How a nanobody meets a GIY-YIG domain, worked as problems

The target is a GIY-YIG domain-containing protein from Bdellovibrionota, a member of a fold family best known from DNA-cutting enzymes. The binder is a nanobody, a single antibody domain that reaches its target mainly through three loops, CDR1, CDR2 and CDR3. Every structure and every outcome described here is computed, not measured, so whether any of these designs really binds is unknown. Residues are numbered sequentially along each chain shown.

Target sequence: MVLKNKKTSWDVYIIVTKSGRFYTGISLDMRRRFLEHKNNRVKKAKFFRSDPPLKIIYSEQYSTRSEALKREYQIKQMSKSEKRLLVGATK
Starting binder sequence: QVQLVESGGGLVQAGGSLRLSCAASGFTISSYNMHWYRQAPGKEREWVAAISASGSRTHYADSVKGRFTISRDNAKNTVYLQMNSLKPEDTAVYYCNVQDNSGPYGVQHYWGQGTQVTVSS

Predicted starting complex, target first:
Amino acid sequence: MVLKNKKTSWDVYIIVTKSGRFYTGISLDMRRRFLEHKNNRVKKAKFFRSDPPLKIIYSEQYSTRSEALKREYQIKQMSKSEKRLLVGATK
Amino acid sequence: QVQLVESGGGLVQAGGSLRLSCAASGFTISSYNMHWYRQAPGKEREWVAAISASGSRTHYADSVKGRFTISRDNAKNTVYLQMNSLKPEDTAVYYCNVQDNSGPYGVQHYWGQGTQVTVSS
Repeated sequence: MVLKNKKTSWDVYIIVTKSGRFYTGISLDMRRRFLEHKNNRVKKAKFFRSDPPLKIIYSEQYSTRSEALKREYQIKQMSKSEKRLLVGATK
Repeated sequence: QVQLVESGGGLVQAGGSLRLSCAASGFTISSYNMHWYRQAPGKEREWVAAISASGSRTHYADSVKGRFTISRDNAKNTVYLQMNSLKPEDTAVYYCNVQDNSGPYGVQHYWGQGTQVTVSS
């Protein structure tokens, strides 16, 4: 994994919303994507239109989009309780 | 300075068992969910298992369910991975991991150096 190569590292991330829901997504740059979800009416996912993103609470990195998509799918199949195990202590 | 140090890896024949340890220092694991990941040669690092701060809940990747058990001893600040019925496909460097998301700047990962597990046929 090349941690400093922006084009070869896909983030798989979980965002918690203001209401406490979990959103899973992938991006080449999760911090830029988070700001789009927060601030950009056109580019934000529909999920956030009535429930703003609060912060990124989990991430993994993959070198290919295909591997990131496989992991995203695995995470999306988890229950909320199981997803809470992936995220660090938020109390 | 947060440190995670894995140990217990080695060479084992298929069907055998190994127990990995992850000793943490610089923080107290009792407040954190803890993880194991692994990375096989030429492959992406993949998530293997997670355990809740109290140890009451665990979750595993499908490829290891029923064979691997994650556990913790908060008094010793240590996490374990018991690996049974090992297969050649389990050959990898195994990493302990914690993520701290309490800070204002999102997620901070901490990784150990890893421990090599080699399963021969």

The site on the target combines a strand, Lys55 to Tyr62, with neighbouring helix residues such as Glu67, Arg71 and Glu82, and the chain's tail around Leu85 to Thr90. It offers greasy side chains, exposed backbone and several charges. In the starting model, the binder's CDR3 lies along the strand, its CDR2 faces Leu85 and Glu82, and its framework residues Tyr37, Glu44 and Trp47 cover the strand's far end and nearby helices. Each round below changes the current lead, and a mutation is kept only if the prediction improves.

Problem: Ala53 sits in the binder's CDR2. Is the predicted binding of the binder to the target lower or higher after Ala53Ser?

Solution: Neither; it is predicted to be essentially the same, and the current lead stays. Ala53 has no lasting contact with the target, and Ser53 finds none. A small polar group facing no partner probably has little to offer.

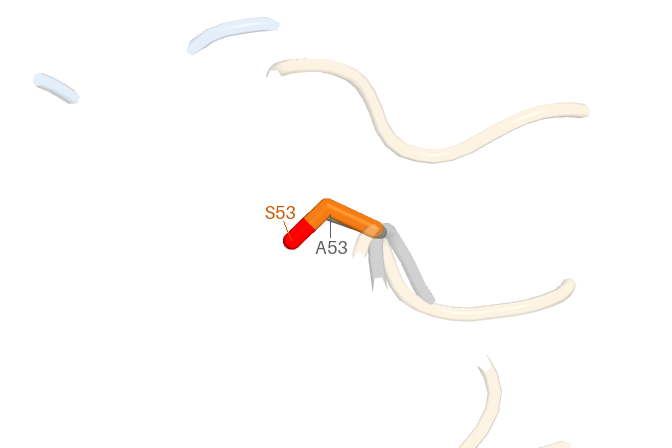
Ala53Ser, with the old side chain in gray and the new one in orange; no target residue, which would be blue, is close enough to be drawn. In every panel, a dashed line is a polar contact in that particular model; a bond that most other predictions lack is treated as absent in the text.

Problem: Ser102 is in CDR3, near the target's Lys55. Would Ser102Asp be considered an affinity-maturing change?

Solution: No, predicted affinity stays flat, and the lead is unchanged. Ser102 only grazes Lys55, while Asp102 forms a salt bridge with it. Elsewhere, binder Asn33 and Glu44 each lose a hydrogen bond to target backbone, which may offset the gain.

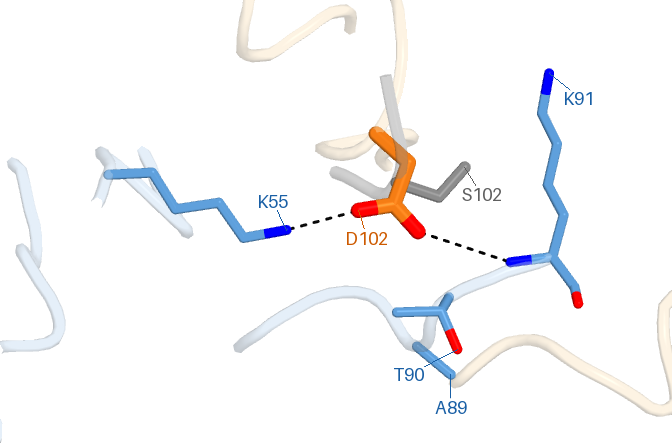
Ser102Asp beside the target's Lys55, Ala89, Thr90 and Lys91.

Problem: Pro104 is also in CDR3. Would Pro104Asp tighten or loosen the grip on the target?

Solution: Neither, likely; the prediction barely moves and the lead stands. Pro104 touches nothing steadily. Asp104 comes only within glancing reach of Phe34, Leu54, Lys55 and Ile56, and no salt bridge to Lys55 appears, so its charge seems to go unused.

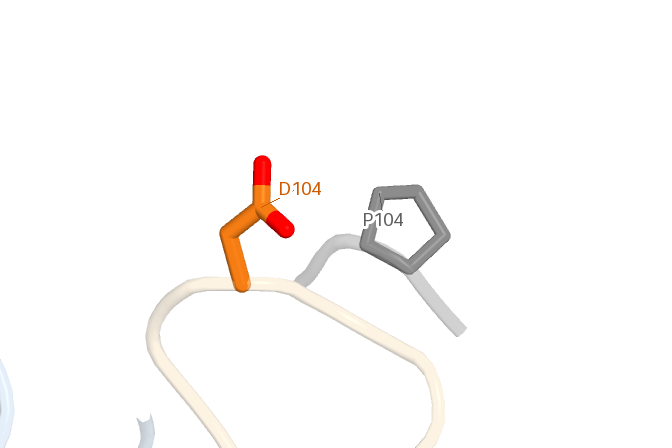
Pro104Asp in CDR3, with no target residue close enough to be drawn.

Problem: Tyr105, another CDR3 residue, lies near the target's Arg31. Assess whether Tyr105Trp damages binding to the target.

Solution: It doesn't; binding is predicted to be stable, and the lead is kept. Tyr105 skims Arg31, whereas Trp105 settles against Arg31 and Leu35. The larger aromatic ring covers more surface, yet the contacts don't show why this brings no benefit.

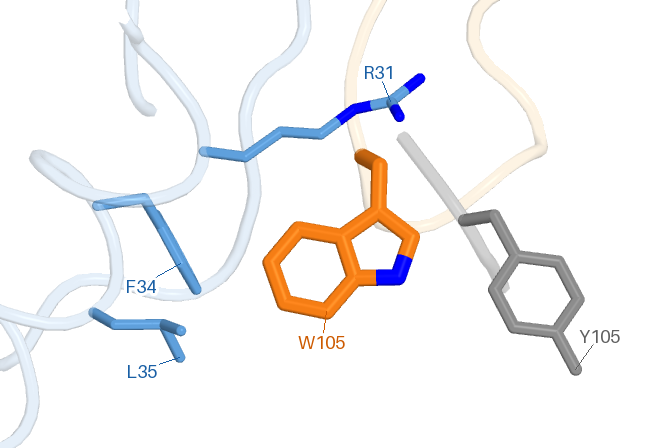
Tyr105Trp near the target's Arg31, Phe34 and Leu35.

Problem: Ile51 is in CDR2, at the edge of the target's Leu85. Is predicted binding lower or higher after Ile51Val?

Solution: Neither; the two are expected to bind about equally, so the lead remains. Both side chains make the same light contact with Leu85. Binder Glu44 no longer rests on Glu67, but the mutation itself only trims one greasy side chain into a similar one.

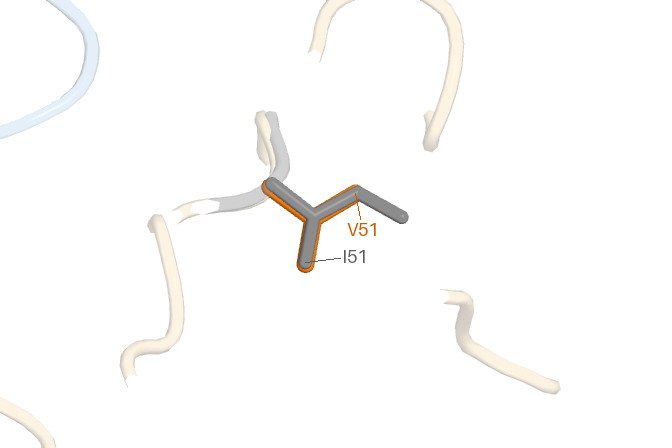
Ile51Val in CDR2, with no target residue close enough to be drawn.

Problem: Thr58 lies in CDR2, also close to Leu85. Would Thr58Met be considered an affinity-maturing change?

Solution: No, affinity is predicted to stay flat, and the lead doesn't change. Met58 is longer and greasier than Thr58 but touches Leu85 just as lightly. Binder Glu44 loses its hydrogen bond to the backbone of Thr64. Extra length probably matters little when it buries no more surface.

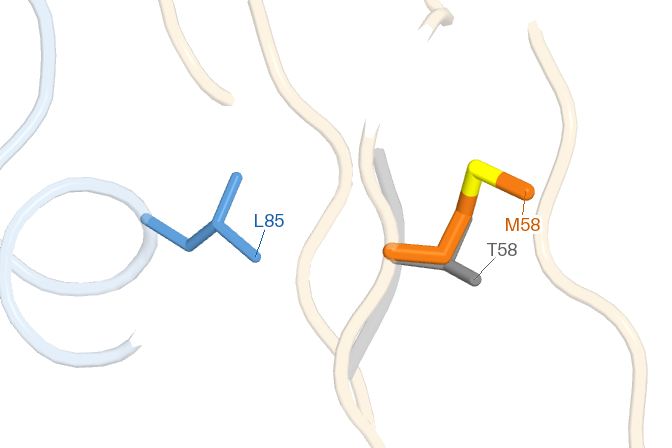
Thr58Met beside the target's Leu85.

Problem: Gln99, in CDR3, lies against the target's Tyr58, and its side chain hydrogen-bonds to the backbone of Ser59. Would Gln99Gly tighten or loosen the grip?

Solution: Neither, likely; the modelled grip is much the same, and Gln99 stays in the lead. Gly99 gives up both side-chain contacts but makes a backbone-to-backbone hydrogen bond with Ala89. Binder His109 now leans on Tyr58, though it loses its bond to Ser59, and Tyr37 and Glu44 each lose a contact. The new contacts may roughly compensate for the lost ones.

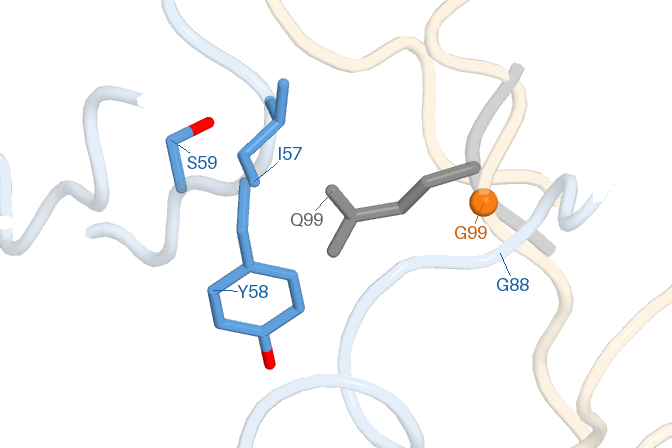
Gln99Gly near the target's Ile57, Tyr58, Ser59 and Gly88.

Problem: Val107, in CDR3, nestles against the target's Ile57 and Tyr58. Assess whether Val107Ile damages binding.

Solution: It doesn't; binding is predicted to be stable, and the lead holds. Ile107 keeps both neighbours and adds Met30, Ile56 and Ser59. The pocket appears to accept a slightly larger aliphatic chain, though the wider contact brings no predicted gain.

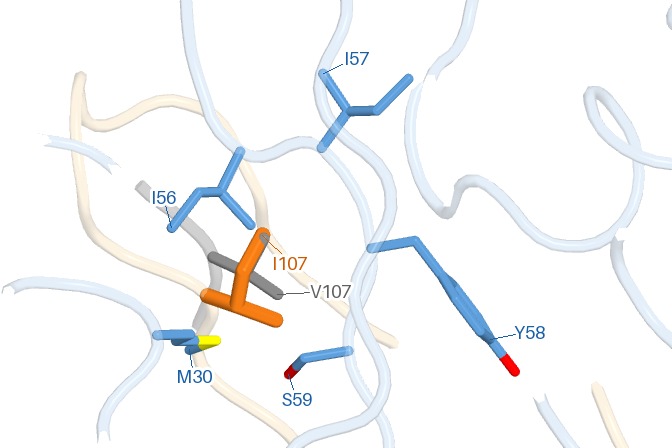
Val107Ile among the target's Met30, Ile56, Ile57, Tyr58 and Ser59.

Problem: His35 is in CDR1, where it rests on the target's Leu86 and hydrogen-bonds to that residue's backbone. Is predicted binding lower or higher after His35Gln?

Solution: Neither; the prediction is essentially level, and the lead keeps His35. Gln35 makes the same two contacts with Leu86. Both side chains are polar and can hydrogen-bond, which probably makes them interchangeable here.

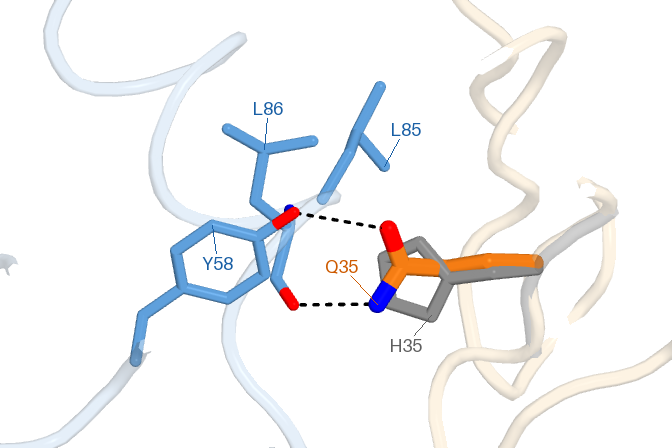
His35Gln beside the target's Tyr58, Leu85 and Leu86.

Problem: Ser52 is in CDR2, just touching the target's Leu85. Would Ser52Leu be considered an affinity-maturing change?

Solution: Yes, it is predicted to mature affinity, by a plain margin, and Ser52Leu joins the current lead. Leu52 lies against both Leu85 and Leu86, a greasy side chain meeting greasy partners, which likely favors the change. The binder also shifts on the target: His35 trades its Leu86 bond for contact with Tyr58, Tyr37 reaches Gln61, and Asn33 rearranges its backbone bonds. The gain can't be assigned to Leu52's contacts alone.

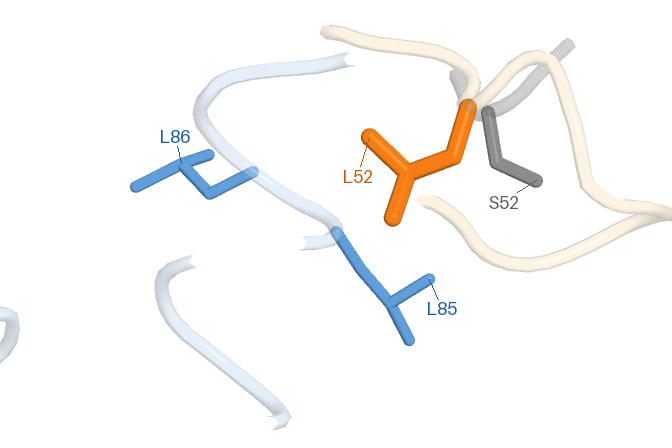
Ser52Leu beside the target's Leu85 and Leu86, with the old binder laid onto the new pose.

Problem: The lead now carries Leu52. Gly106, in CDR3, skims the target's Lys55 and Ile56. Would Gly106Leu tighten or loosen the grip?

Solution: Neither, likely; predicted binding hardly changes, and the lead keeps Gly106. Leu106 gains contact with Arg31 and Ile56, and neighbouring Tyr105 and Val107 pick up contacts too. Val107 loses its backbone's hydrogen bond to Arg31, however, so the loop seems to exchange contacts without net profit.

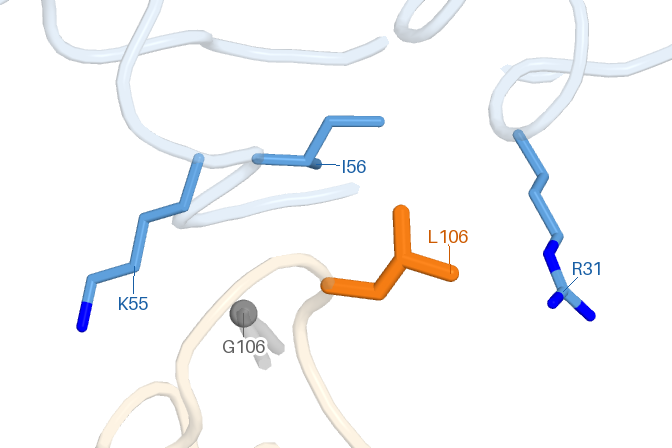
Gly106Leu near the target's Arg31, Lys55 and Ile56.

Problem: Arg57, in CDR2, forms a salt bridge with the target's Glu82. Assess whether Arg57Pro damages binding.

Solution: It doesn't; binding is predicted to be stable, though the mutation isn't adopted. Pro57 has no charge to pair with Glu82 and holds no steady contact of its own. The contacts don't explain why losing the salt bridge costs so little.

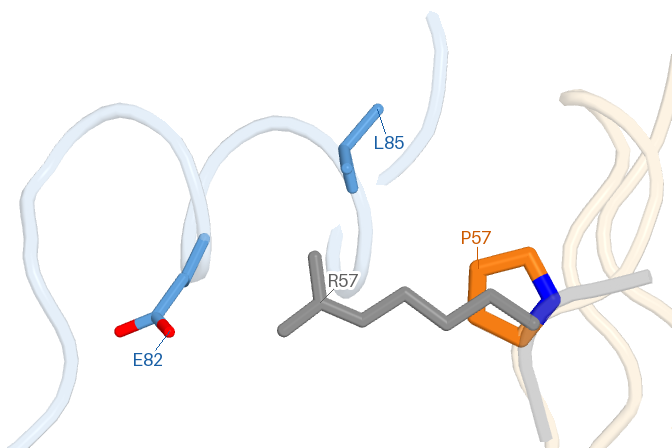
Arg57Pro near the target's Glu82 and Leu85.

Problem: Gln99 still rests on Tyr58 and bonds to the backbone of Ser59. Is predicted binding lower or higher after Gln99Phe?

Solution: Lower, and by a large predicted margin; the lead keeps Gln99. Phe99 touches Tyr58, Val87 and Gly88 but can't make the side-chain hydrogen bond. His35 and Tyr37 also lose their contacts with Tyr58 and Gln61. Because Gly99 lacked that bond too and was roughly neutral in the earlier lead, the bulk of the ring is the likelier problem.

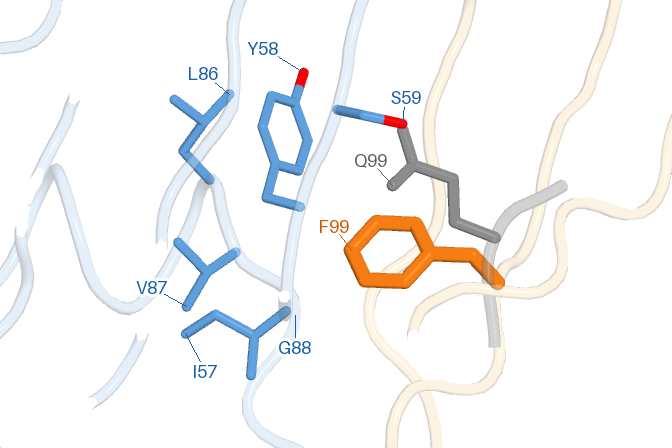
Gln99Phe among the target's Ile57, Tyr58, Ser59, Leu86, Val87 and Gly88.

Problem: Val107 now lies on Ile56 and Ile57, with backbone hydrogen bonds to Arg31 and Ile56. Would Val107Phe be considered an affinity-maturing change?

Solution: No, it is predicted to erode affinity, clearly, and Val107 stays. Phe107 touches more residues, from Met30 to Ser59, but the backbone pairing with Ile56 is gone. Isoleucine was tolerated here, so a ring may simply be too large for the strand to keep its pairing.

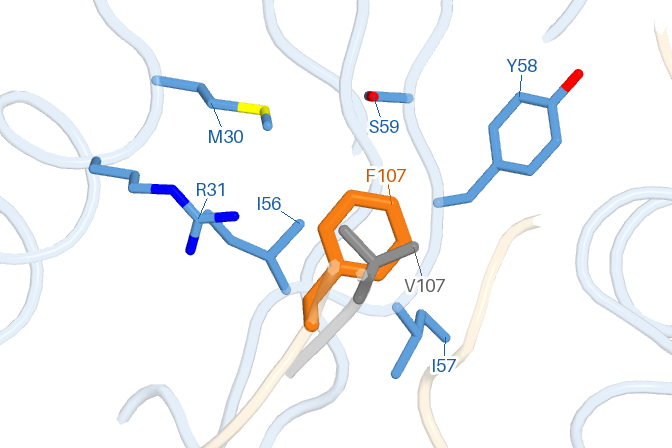
Val107Phe among the target's Met30, Arg31, Ile56, Ile57, Tyr58 and Ser59.

Problem: Asn101, in CDR3, sits on the target's Ile57. Its side chain hydrogen-bonds to the backbone of Ile57 and Val87, and its own backbone bonds to Lys55. Would Asn101Phe tighten or loosen the grip?

Solution: Loosen it, by a large predicted margin; the lead keeps Asn101. With Phe101 the model no longer settles on a reliable placement, so its new contacts can't be read. Phenylalanine can't replace the side-chain hydrogen bonds, and it is much bulkier.

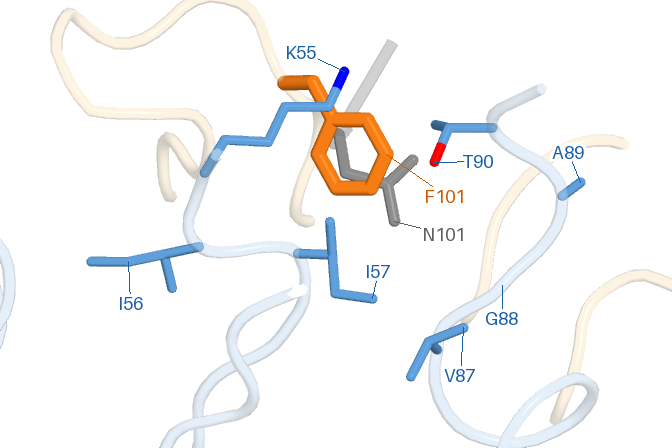
Asn101Phe near the target's Lys55, Ile56, Ile57, Val87, Gly88, Ala89 and Thr90.

Problem: Tyrosine is aromatic too, but carries a hydroxyl group. Assess whether Asn101Tyr damages binding.

Solution: It does; predicted binding suffers badly, and Asn101 remains. Again the binder's placement can't be trusted. A polar group on the ring doesn't rescue the position, which suggests that asparagine's small size matters as well as its hydrogen bonding.

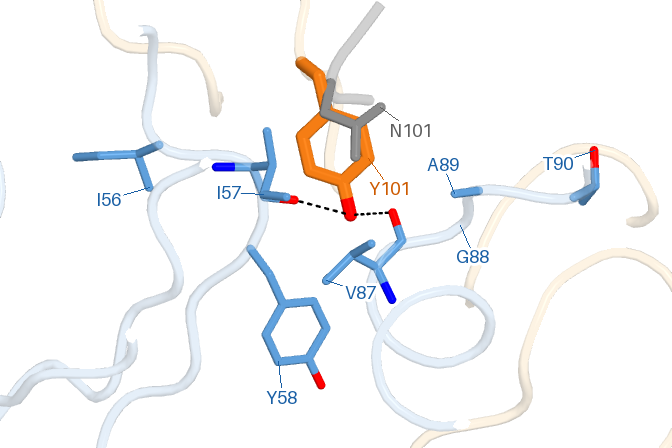
Asn101Tyr near the target's Ile56, Ile57, Tyr58, Val87, Gly88, Ala89 and Thr90.

Problem: Arg57 returns, still paired with Glu82. Is predicted binding lower or higher after Arg57Leu?

Solution: Lower, by a plain predicted margin, so Arg57 stays. Leu57 loses the salt bridge and only brushes Leu85, while Tyr37 gains a hydrogen bond to Gln61. Proline lost the same salt bridge without a clear penalty, so that loss alone doesn't account for the result.

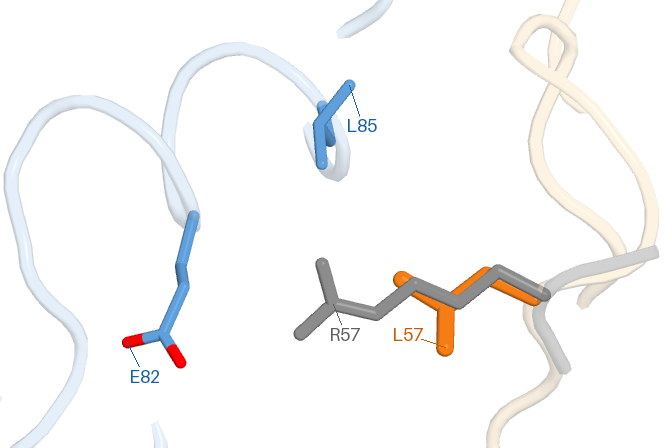
Arg57Leu near the target's Glu82 and Leu85.

Problem: Ser54, in CDR2, lightly touches Leu85. Would Ser54Asn be considered an affinity-maturing change?

Solution: No, predicted affinity stays flat, and the lead is unchanged. Asn54 drops the slight contact with Leu85. Binder Asp62 gains a salt bridge with the target's Lys70, yet the prediction doesn't reward it, and the contacts don't say why.

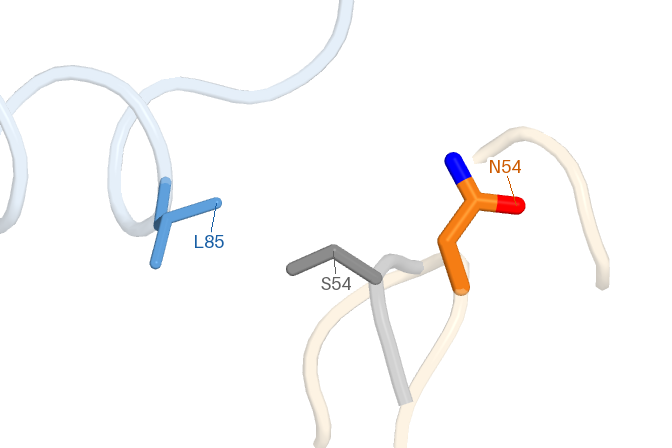
Ser54Asn beside the target's Leu85.

Problem: His59, in CDR2, makes light contact with the target's Arg71, Met78 and Leu86. Would His59Glu tighten or loosen the grip?

Solution: Tighten it, by a plain predicted margin, and His59Glu joins the lead. Glu59 replaces those loose touches with a salt bridge to Arg71. Placing a negative charge opposite a positive one is the likely reason.

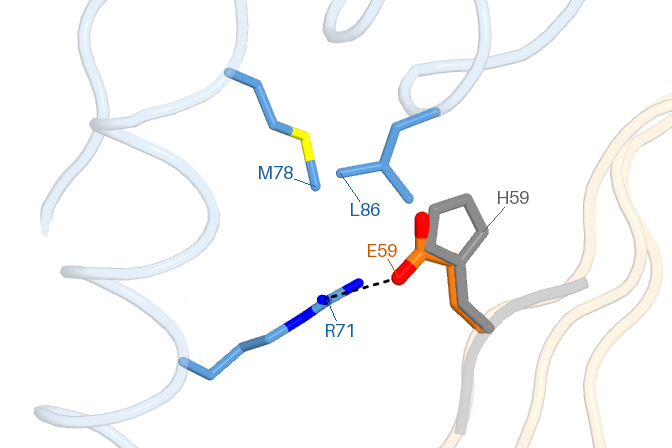
His59Glu near the target's Arg71, Met78 and Leu86.

That was the last round. The best design overall carries Ser52Leu and His59Glu, and it is predicted to bind far better than the start, with moderate confidence in the modelled interface.

Final binder sequence: QVQLVESGGGLVQAGGSLRLSCAASGFTISSYNMHWYRQAPGKEREWVAAILASGSRTEYADSVKGRFTISRDNAKNTVYLQMNSLKPEDTAVYYCNVQDNSGPYGVQHYWGQGTQVTVSS

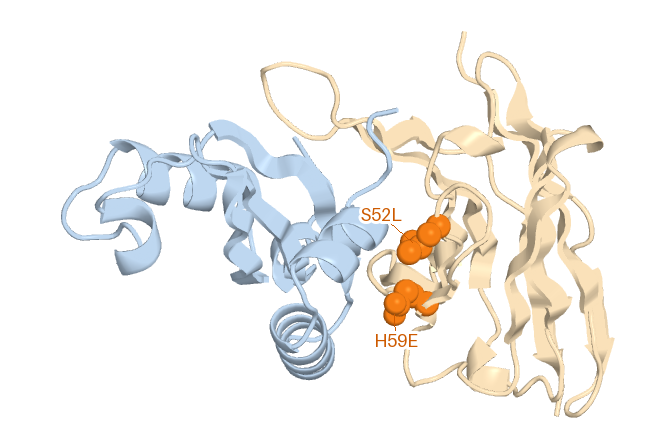
The whole final complex, with the target in pale blue, the binder in pale orange, and the side chains that differ from the start as orange spheres.

What does this target want from a binder? In CDR2, the predictions favor a greasy side chain at position 52, against Leu85 and Leu86, and an acid at 59, facing Arg71. Arginine at 57 pairs with Glu82 and is a sensible default: leucine there is predicted to be worse, though proline is about level. In CDR3, position 101 appears to need asparagine, whose side chain bonds to the backbone of Ile57 and Val87; both aromatic replacements fail badly in the models. Position 99 suits glutamine and tolerated glycine in the earlier lead, but not phenylalanine. Position 107 favors a compact aliphatic side chain, valine or isoleucine, over a ring. At 35 in CDR1, histidine and glutamine looked equivalent before the binder shifted.

The main thing to avoid is an aromatic ring at 99, 101 or 107, where CDR3 lies close to the strand and tail. Trp105 was harmless, so the warning belongs to those positions, not the whole loop. Nor is a new contact a promise of improvement: Asp102 gained a salt bridge with Lys55 and Leu106 gained greasy contact, yet neither moved the prediction. The predictions favor filling a loose spot with matching chemistry while leaving the close-fitting parts of CDR3 small.